# Recognition of protein singed by a nanobody

The target is protein singed from Enterobacteriaceae, and the sequence used here may represent one domain of it.

Target sequence: MITYITVEDVNSILGATWTDESKKAKSVLMANTWMNGLNLKLPRDKATHETIIPDDVKQAGAYAALAAANGGLYQKEN

Starting nanobody (VHH) sequence: DVQLQASGGGSVQAGGSLRLSCVASQNVSSFPYVGWYRQVPGSQRERVALIVGGGIYYAGSVEGRFTISRDNAKNSIYLQMNNLKPEDSAVYYCRALSHGLYWGQGTQVTVSS

The two are predicted to dock like this:
């Protein structure tokens, strides 16, 4: 499982008040799970073989965490 | 809530082209994730094409034939489908992320041999 974003990343991207502190860890876990399900082809560092997460992909992960906190990440179809 | 309305489906012969459109009720330039999915009866919806930030990602089965794009002036997301094959027949759905994750209503694409 790739870690796309941390609570600290989301705080940095959206501001520390994006949701209640009690919801942050679960919301970020849900966001990372959702992002892994997208199966994105990401670049890798040639020396370390670590996956590189581009900043704009981290931004998408932060919004997924916000959606999870709002109860809307795995919600019904429109 | 974000409302998404997909259109542009229809019937074509193999080798033909279609362009799907998805109009959003909110400004699409603010969506860090938009995409198109498709579904045949009895299966889960499968990813066709995504825009995630500045990156574009296609399913292998459509790469080189389909093009996803975004037109902020028209508040729309498009899927240009060229060289269509019978296996592309499905209901196509657009999807967007904002403060929640939203699906559009489906539009049927039918490709006959």
């Amino acid at each position: 499982m790739i870690t796309y974003i941390t609570v600290e990343d989301v705080n940095s991207i959206l501001g520390a008040t994006w949701t209640d502190e009690s919801k942050k860890a679960k919301s970020v876990l849900m966001a990372n799970t959702w992002m892994n399900g997208l199966n994105l082809k990401l670049p890798r560092d040639k020396a370390t073989h670590e996956t590189i997460i581009p900043d704009d992909v981290k931004q998408a992960g932060a919004y997924a965490a916000l959606a999870a906190a709002n109860g809307g990440l795995y919600q019904k179809e429109n | 809530d974000v409302q998404l309305q997909a259109s542009g489906g229809g019937s074509v012969q193999a080798g033909g082209s279609l362009r799907l459109s998805c109009v959003a009720s909110q400004n699409v330039s603010s969506f860090p994730y938009v995409g198109w999915y498709r579904q045949v009866p009895g299966s889960q919806r499968e990813r066709v094409a995504l825009i995630v930030g500045g990156g574009i990602y296609y399913a292998g089965s459509v790469e080189g034939r389909f093009t996803i794009s975004r037109d902020n002036a028209k508040n729309s997301i498009y899927l240009q489908m060229n060289n269509l094959k019978p296996e592309d027949s499905a209901v196509y759905y657009c999807r967007a992320l904002s403060h929640g994750l939203y699906w559009g209503q489906g539009t049927q694409v039918t490709v006959s041999s």

The site is largely helical. It combines nonpolar and aromatic target residues, including W34, L38, L40, A60 and Y63, with charged ones such as K41, D56 and E77. Numbering is sequential along each chain and follows no antibody scheme.

All structures and changes in binding described here are computed predictions, not laboratory measurements. Each variant is made from the current lead and compared with it, beginning with the starting nanobody. Edits always refer to the binder.

## 1. P32G+Y57F

Once P32G+Y57F is introduced, the nanobody is predicted to bind more weakly. In the current lead, CDR1 residue P32 rests against target A60 and Y63, and CDR2 residue Y57 against target L40. The variant docks differently: G32 only grazes target W34 and L38, while F57 meets target Y63, L66 and A67. Losing either proline's rigidity or tyrosine's hydroxyl could be responsible.

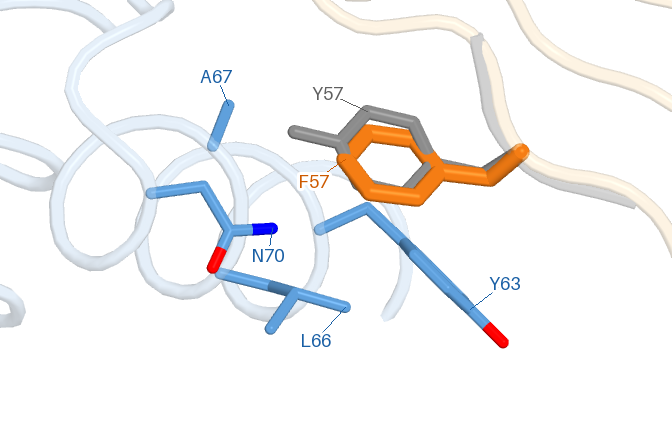
Y57F with target Y63, L66, A67 and N70, the binders superposed, showing the old side chain in gray, the new in orange and target residues in blue. In every panel, a dashed line is a polar contact in that particular model; only those that persist from model to model count as bonds in the text.

## 2. Y57F+L101F

With Y57F+L101F, the binder ranks far below the current lead in predicted affinity. CDR3 residue L101 normally lies against target W34 and L73 and forms a backbone hydrogen bond with target G72. The variant cannot be placed reliably, so its contacts offer no explanation and neither edit can be singled out.

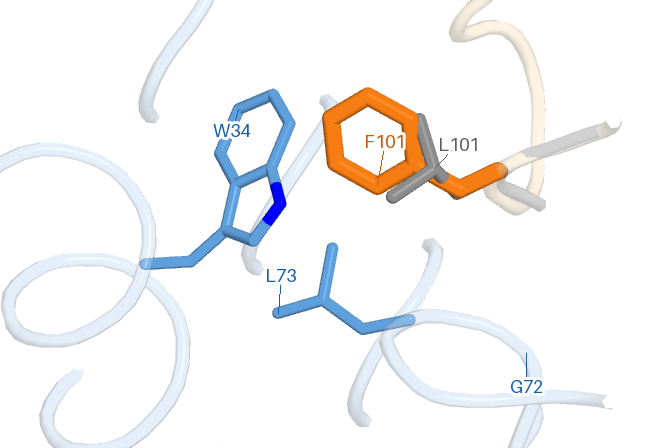
L101F superposed on the current lead, beside target W34, G72 and L73.

## 3. P32S

Once P32S is in the sequence, affinity is expected to be lower. Serine keeps the contact with target A60 but loses target Y63. Proline's nonpolar ring probably suits that aromatic neighbor better, and may also steady CDR1.

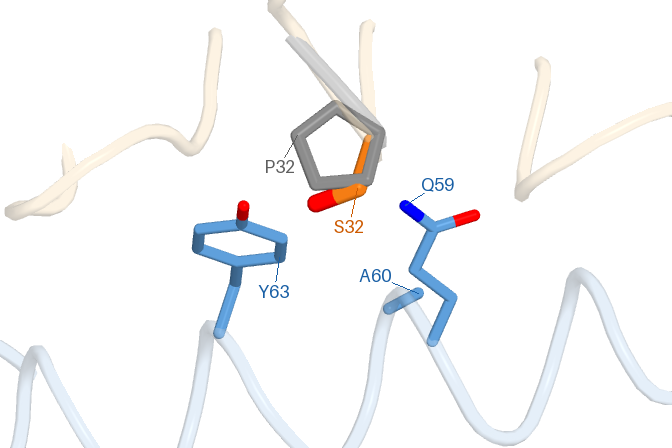
P32S near target Q59, A60 and Y63.

## 4. Y33A

Introducing Y33A makes the nanobody a tighter binder in the prediction, and this variant becomes the current lead. The CDR1 tyrosine leans on target W34 and L38, whereas alanine makes no consistent contact. The lost contacts do not explain the gain, though the bulky ring may hinder the seating of its neighbors.

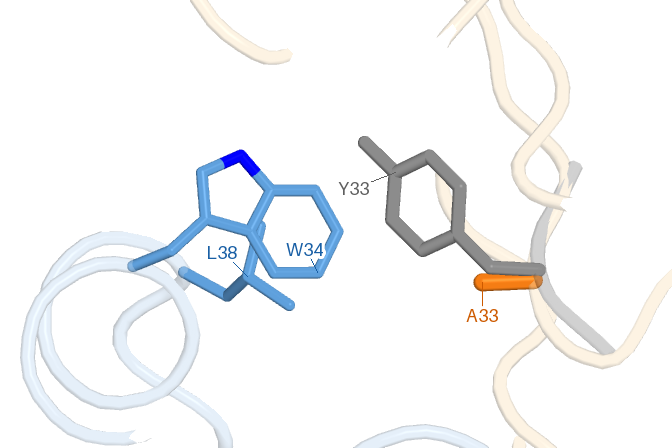
Y33A beside target W34 and L38.

## 5. G53D

With G53D, predicted binding falls far below that of the current lead. The CDR2 glycine just brushes target D56, and the variant has no dependable binding arrangement. Aspartate plausibly brings both crowding and a like charge to this acidic patch.

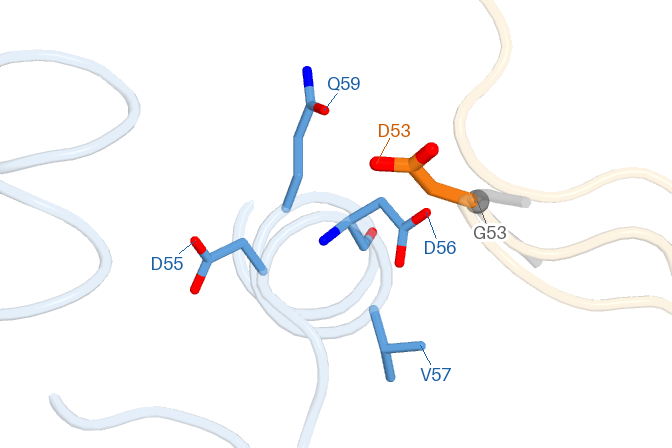
G53D superposed on the current lead, near target D55, D56, V57 and Q59.

## 6. G54R+H99D

Once G54R+H99D is in the sequence, computed affinity is higher, and both edits are carried forward. In CDR2, R54 keeps the backbone hydrogen bond to target D56 and adds a salt bridge to it. In CDR3, D99 keeps the backbone hydrogen bond to target N70 and now touches target L66. Elsewhere, binder L97 gains target A60, while binder L101 loses target L73. The charge pairing is an attractive explanation, but either edit could supply the benefit.

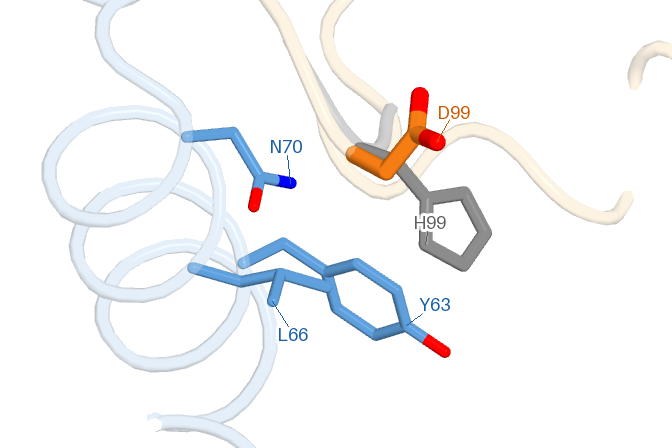
H99D with target Y63, L66 and N70.

## 7. Y57R+L101M

Once Y57R+L101M is introduced, modelled binding weakens. Binder Y57 contacts target L40 and K41 in the current lead. Arginine gives up L40 and hydrogen-bonds to the backbone of target N39, but places its positive charge near K41, which may be repulsive. Binder M101 preserves leucine's contacts and adds target L73. Binder V52 and L97 also lose target V57 and A60, respectively. The cost cannot be assigned to one edit.

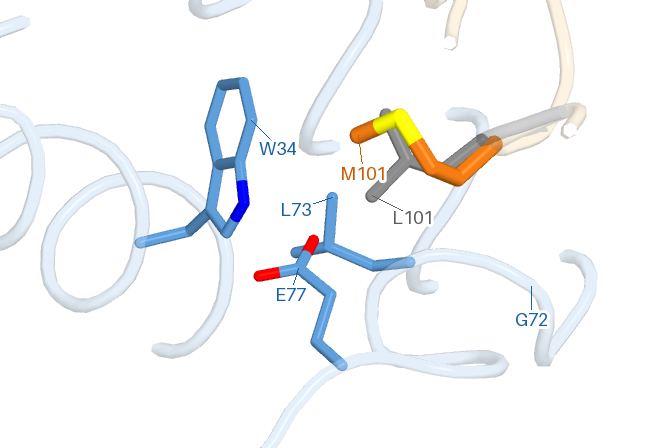
L101M among target W34, G72, L73 and E77.

## 8. P32Y

With P32Y, the binder is predicted to rank far below the current lead. Tyrosine retains proline's contacts with target A60 and Y63 and extends to Q59. However, binder D99 loses both target L66 and its hydrogen bond to target N70, suggesting that the larger ring is accommodated at the expense of CDR3.

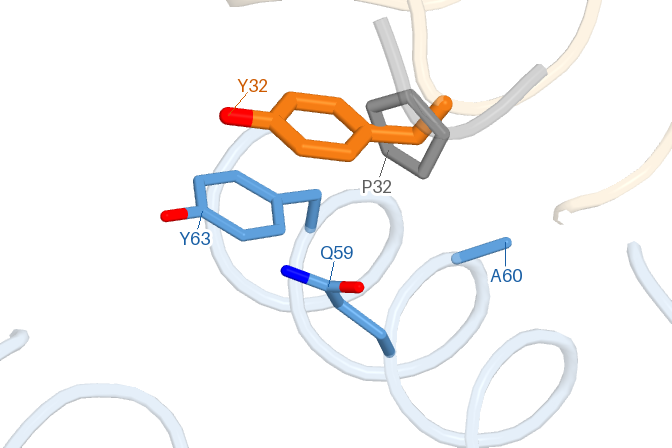
P32Y beside target Q59, A60 and Y63.

## 9. R54S

Once R54S is in the sequence, expected affinity is about the same, and the current lead keeps R54. Serine replaces the salt bridge to target D56 with a hydrogen bond, while the backbone bond persists. A positive charge therefore seems dispensable when a neutral donor can engage the carboxylate.

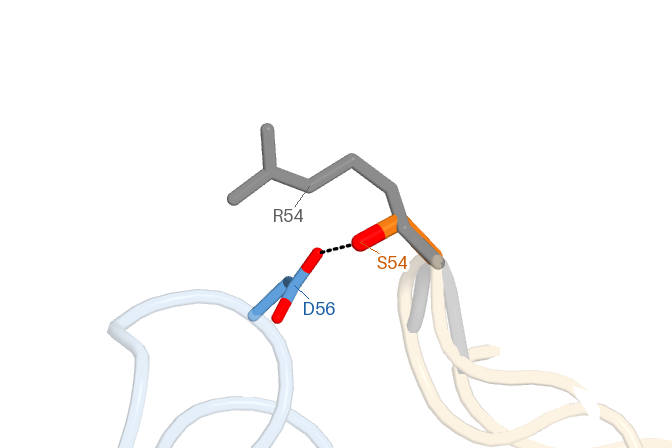
R54S next to target D56.

## 10. R54L

Introducing R54L gives a weaker predicted binder. Leucine keeps the backbone bond to target D56 but substitutes nonpolar contact for the salt bridge, and binder Y57 loses target K41. Together with the serine result, this suggests that D56 prefers a polar partner.

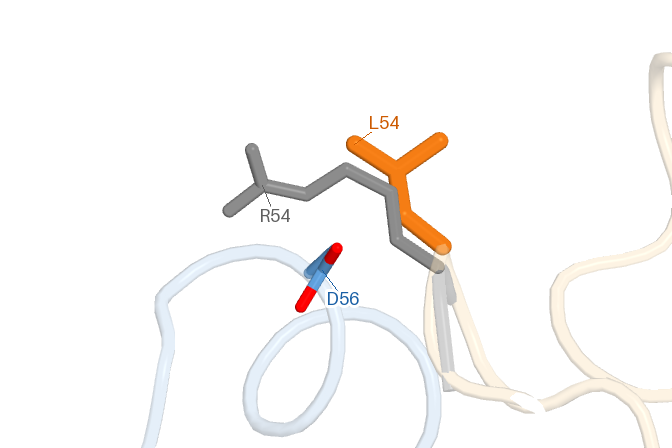
R54L next to target D56.

## 11. Y57S

With Y57S, computed binding ranks far below the current lead's. Serine leaves target L40 and K41 for target L38, touching it and hydrogen-bonding to its backbone. New contacts appear elsewhere, but binder R47 loses its own bond to that backbone and binder L97 loses target W34. The tyrosine apparently helps to position the wider interface.

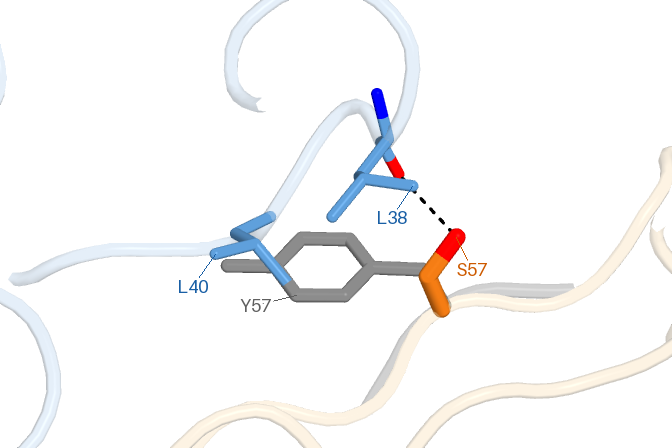
Y57S near target L38 and L40, with the binders superposed.

## 12. Y57V

Once Y57V is in the sequence, predicted affinity is much lower. Valine still meets target L40 but no longer reaches K41, and binder V52 loses target V57. A short hydrophobic side chain appears insufficient to replace the ring.

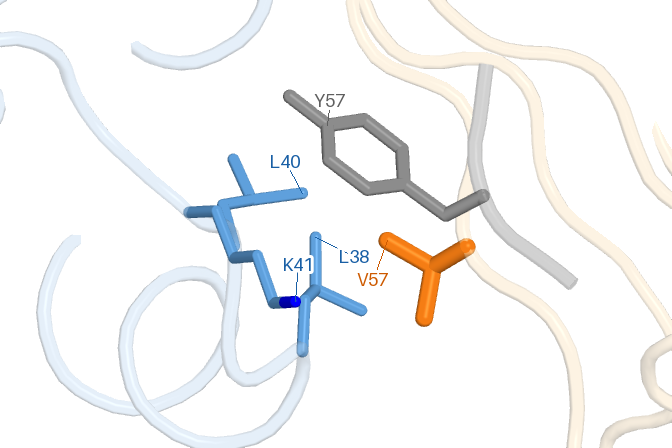
Y57V with target L38, L40 and K41.

## 13. Y57F

Once Y57F is introduced alone, the nanobody is expected to bind much more weakly. Phenylalanine lies against target L40 and K41 just as tyrosine does, so the contacts do not account for the loss. The hydroxyl seems to matter, although no partner for it is evident.

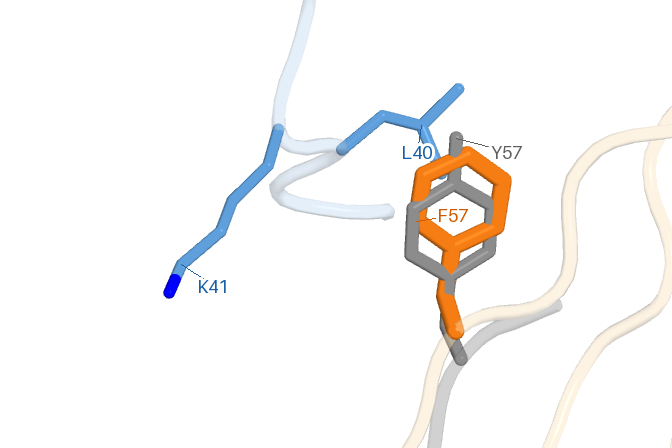
Y57F beside target L40 and K41.

## 14. L97Y+S98G

With L97Y+S98G, the binder falls far behind the current lead in modelled affinity. In CDR3, L97 nestles among target W34, A60, Y63 and A64, while S98 only skims target Y63 and A67. No reliable complex emerges for the variant. Tyrosine may overfill leucine's space, glycine may loosen the loop, or both.

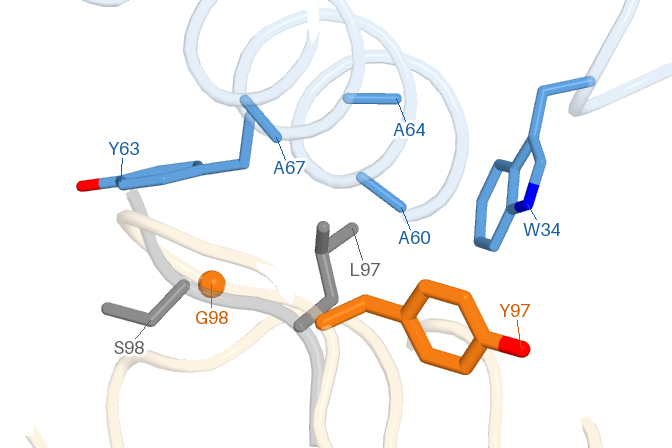
L97Y+S98G superposed on the current lead, with target W34, A60, Y63, A64 and A67.

## 15. S98Y

Once S98Y is in the sequence, predicted affinity rises, and the variant becomes the current lead. Where serine makes only glancing contact, tyrosine settles against target Y63. Burying more aromatic surface probably supplies the gain.

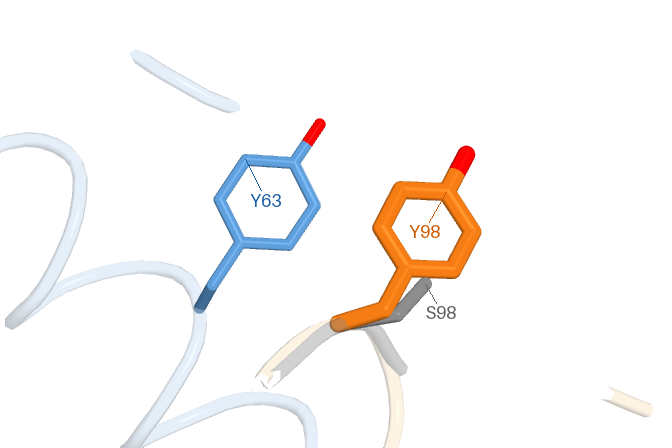
S98Y beside target Y63.

## 16. P32M+R95F

Introducing P32M+R95F makes computed binding much weaker. Methionine adds target Q59 to proline's contacts. In CDR3, F95 rests on target W34, which arginine scarcely reaches. These added contacts leave the loss unexplained, and it could stem from removing either proline's constraint or arginine's charge.

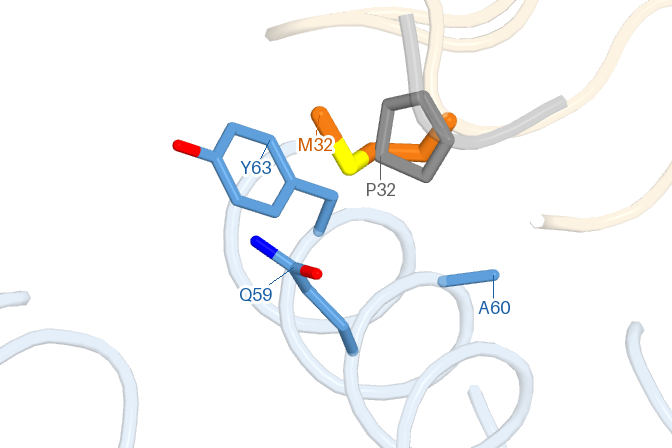
P32M near target Q59, A60 and Y63.

## 17. L97H

With L97H, the binder is predicted to rank far below the current lead. Leucine's fit among target W34, A60, Y63 and A64 gives way to a complex too uncertain to interpret. The polar imidazole is probably a poor match for this hydrophobic patch.

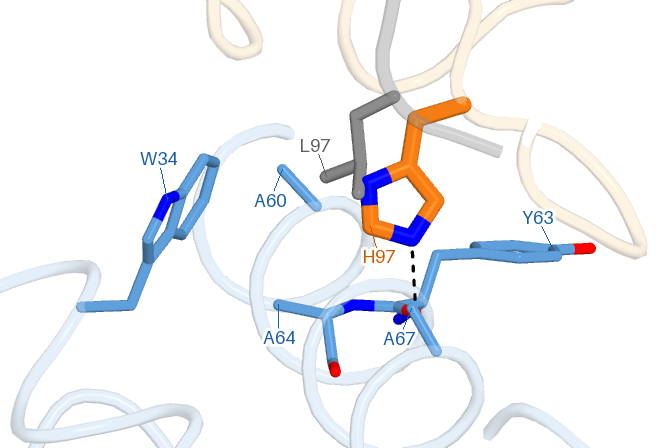
L97H with target W34, A60, Y63, A64 and A67.

## The resulting design

The best design carries Y33A+G54R+H99D+S98Y. Its predicted binding is far better than that of the starting nanobody, and its interface is modelled with confidence.

Final sequence: DVQLQASGGGSVQAGGSLRLSCVASQNVSSFPAVGWYRQVPGSQRERVALIVGRGIYYAGSVEGRFTISRDNAKNSIYLQMNNLKPEDSAVYYCRALYDGLYWGQGTQVTVSS

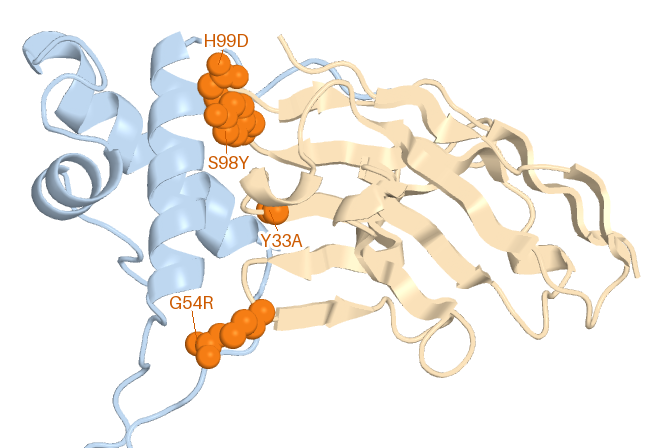
The final complex, with the target pale blue, the binder pale orange and side chains that differ from the start as orange spheres.

## What this target wants from a binder

The predictions favor a CDR3 that covers the target's hydrophobic surface. Leucine at binder position 97 sits among target W34, A60, Y63 and A64, tyrosine at 98 meets target Y63, and leucine at 101 touches target W34 and L73. Backbone hydrogen bonds join binder D99 to target N70 and binder L101 to target G72.

In the other loops, they favor proline at 32, alanine over tyrosine at 33, and a hydrogen-bond donor such as arginine or serine at 54, facing target D56. Binder position 57, against target L40 and K41, calls for tyrosine, with even phenylalanine a poor substitute. Binder R47, L50, V52 and W103 complete the interface but are untested.

The changes to avoid are aspartate in place of binder G53, leucine at 54, histidine at 97, and replacement of P32 or Y57. Extra contact alone is a poor guide here: a tyrosine improves predicted binding at position 98 but sharply reduces it at position 32.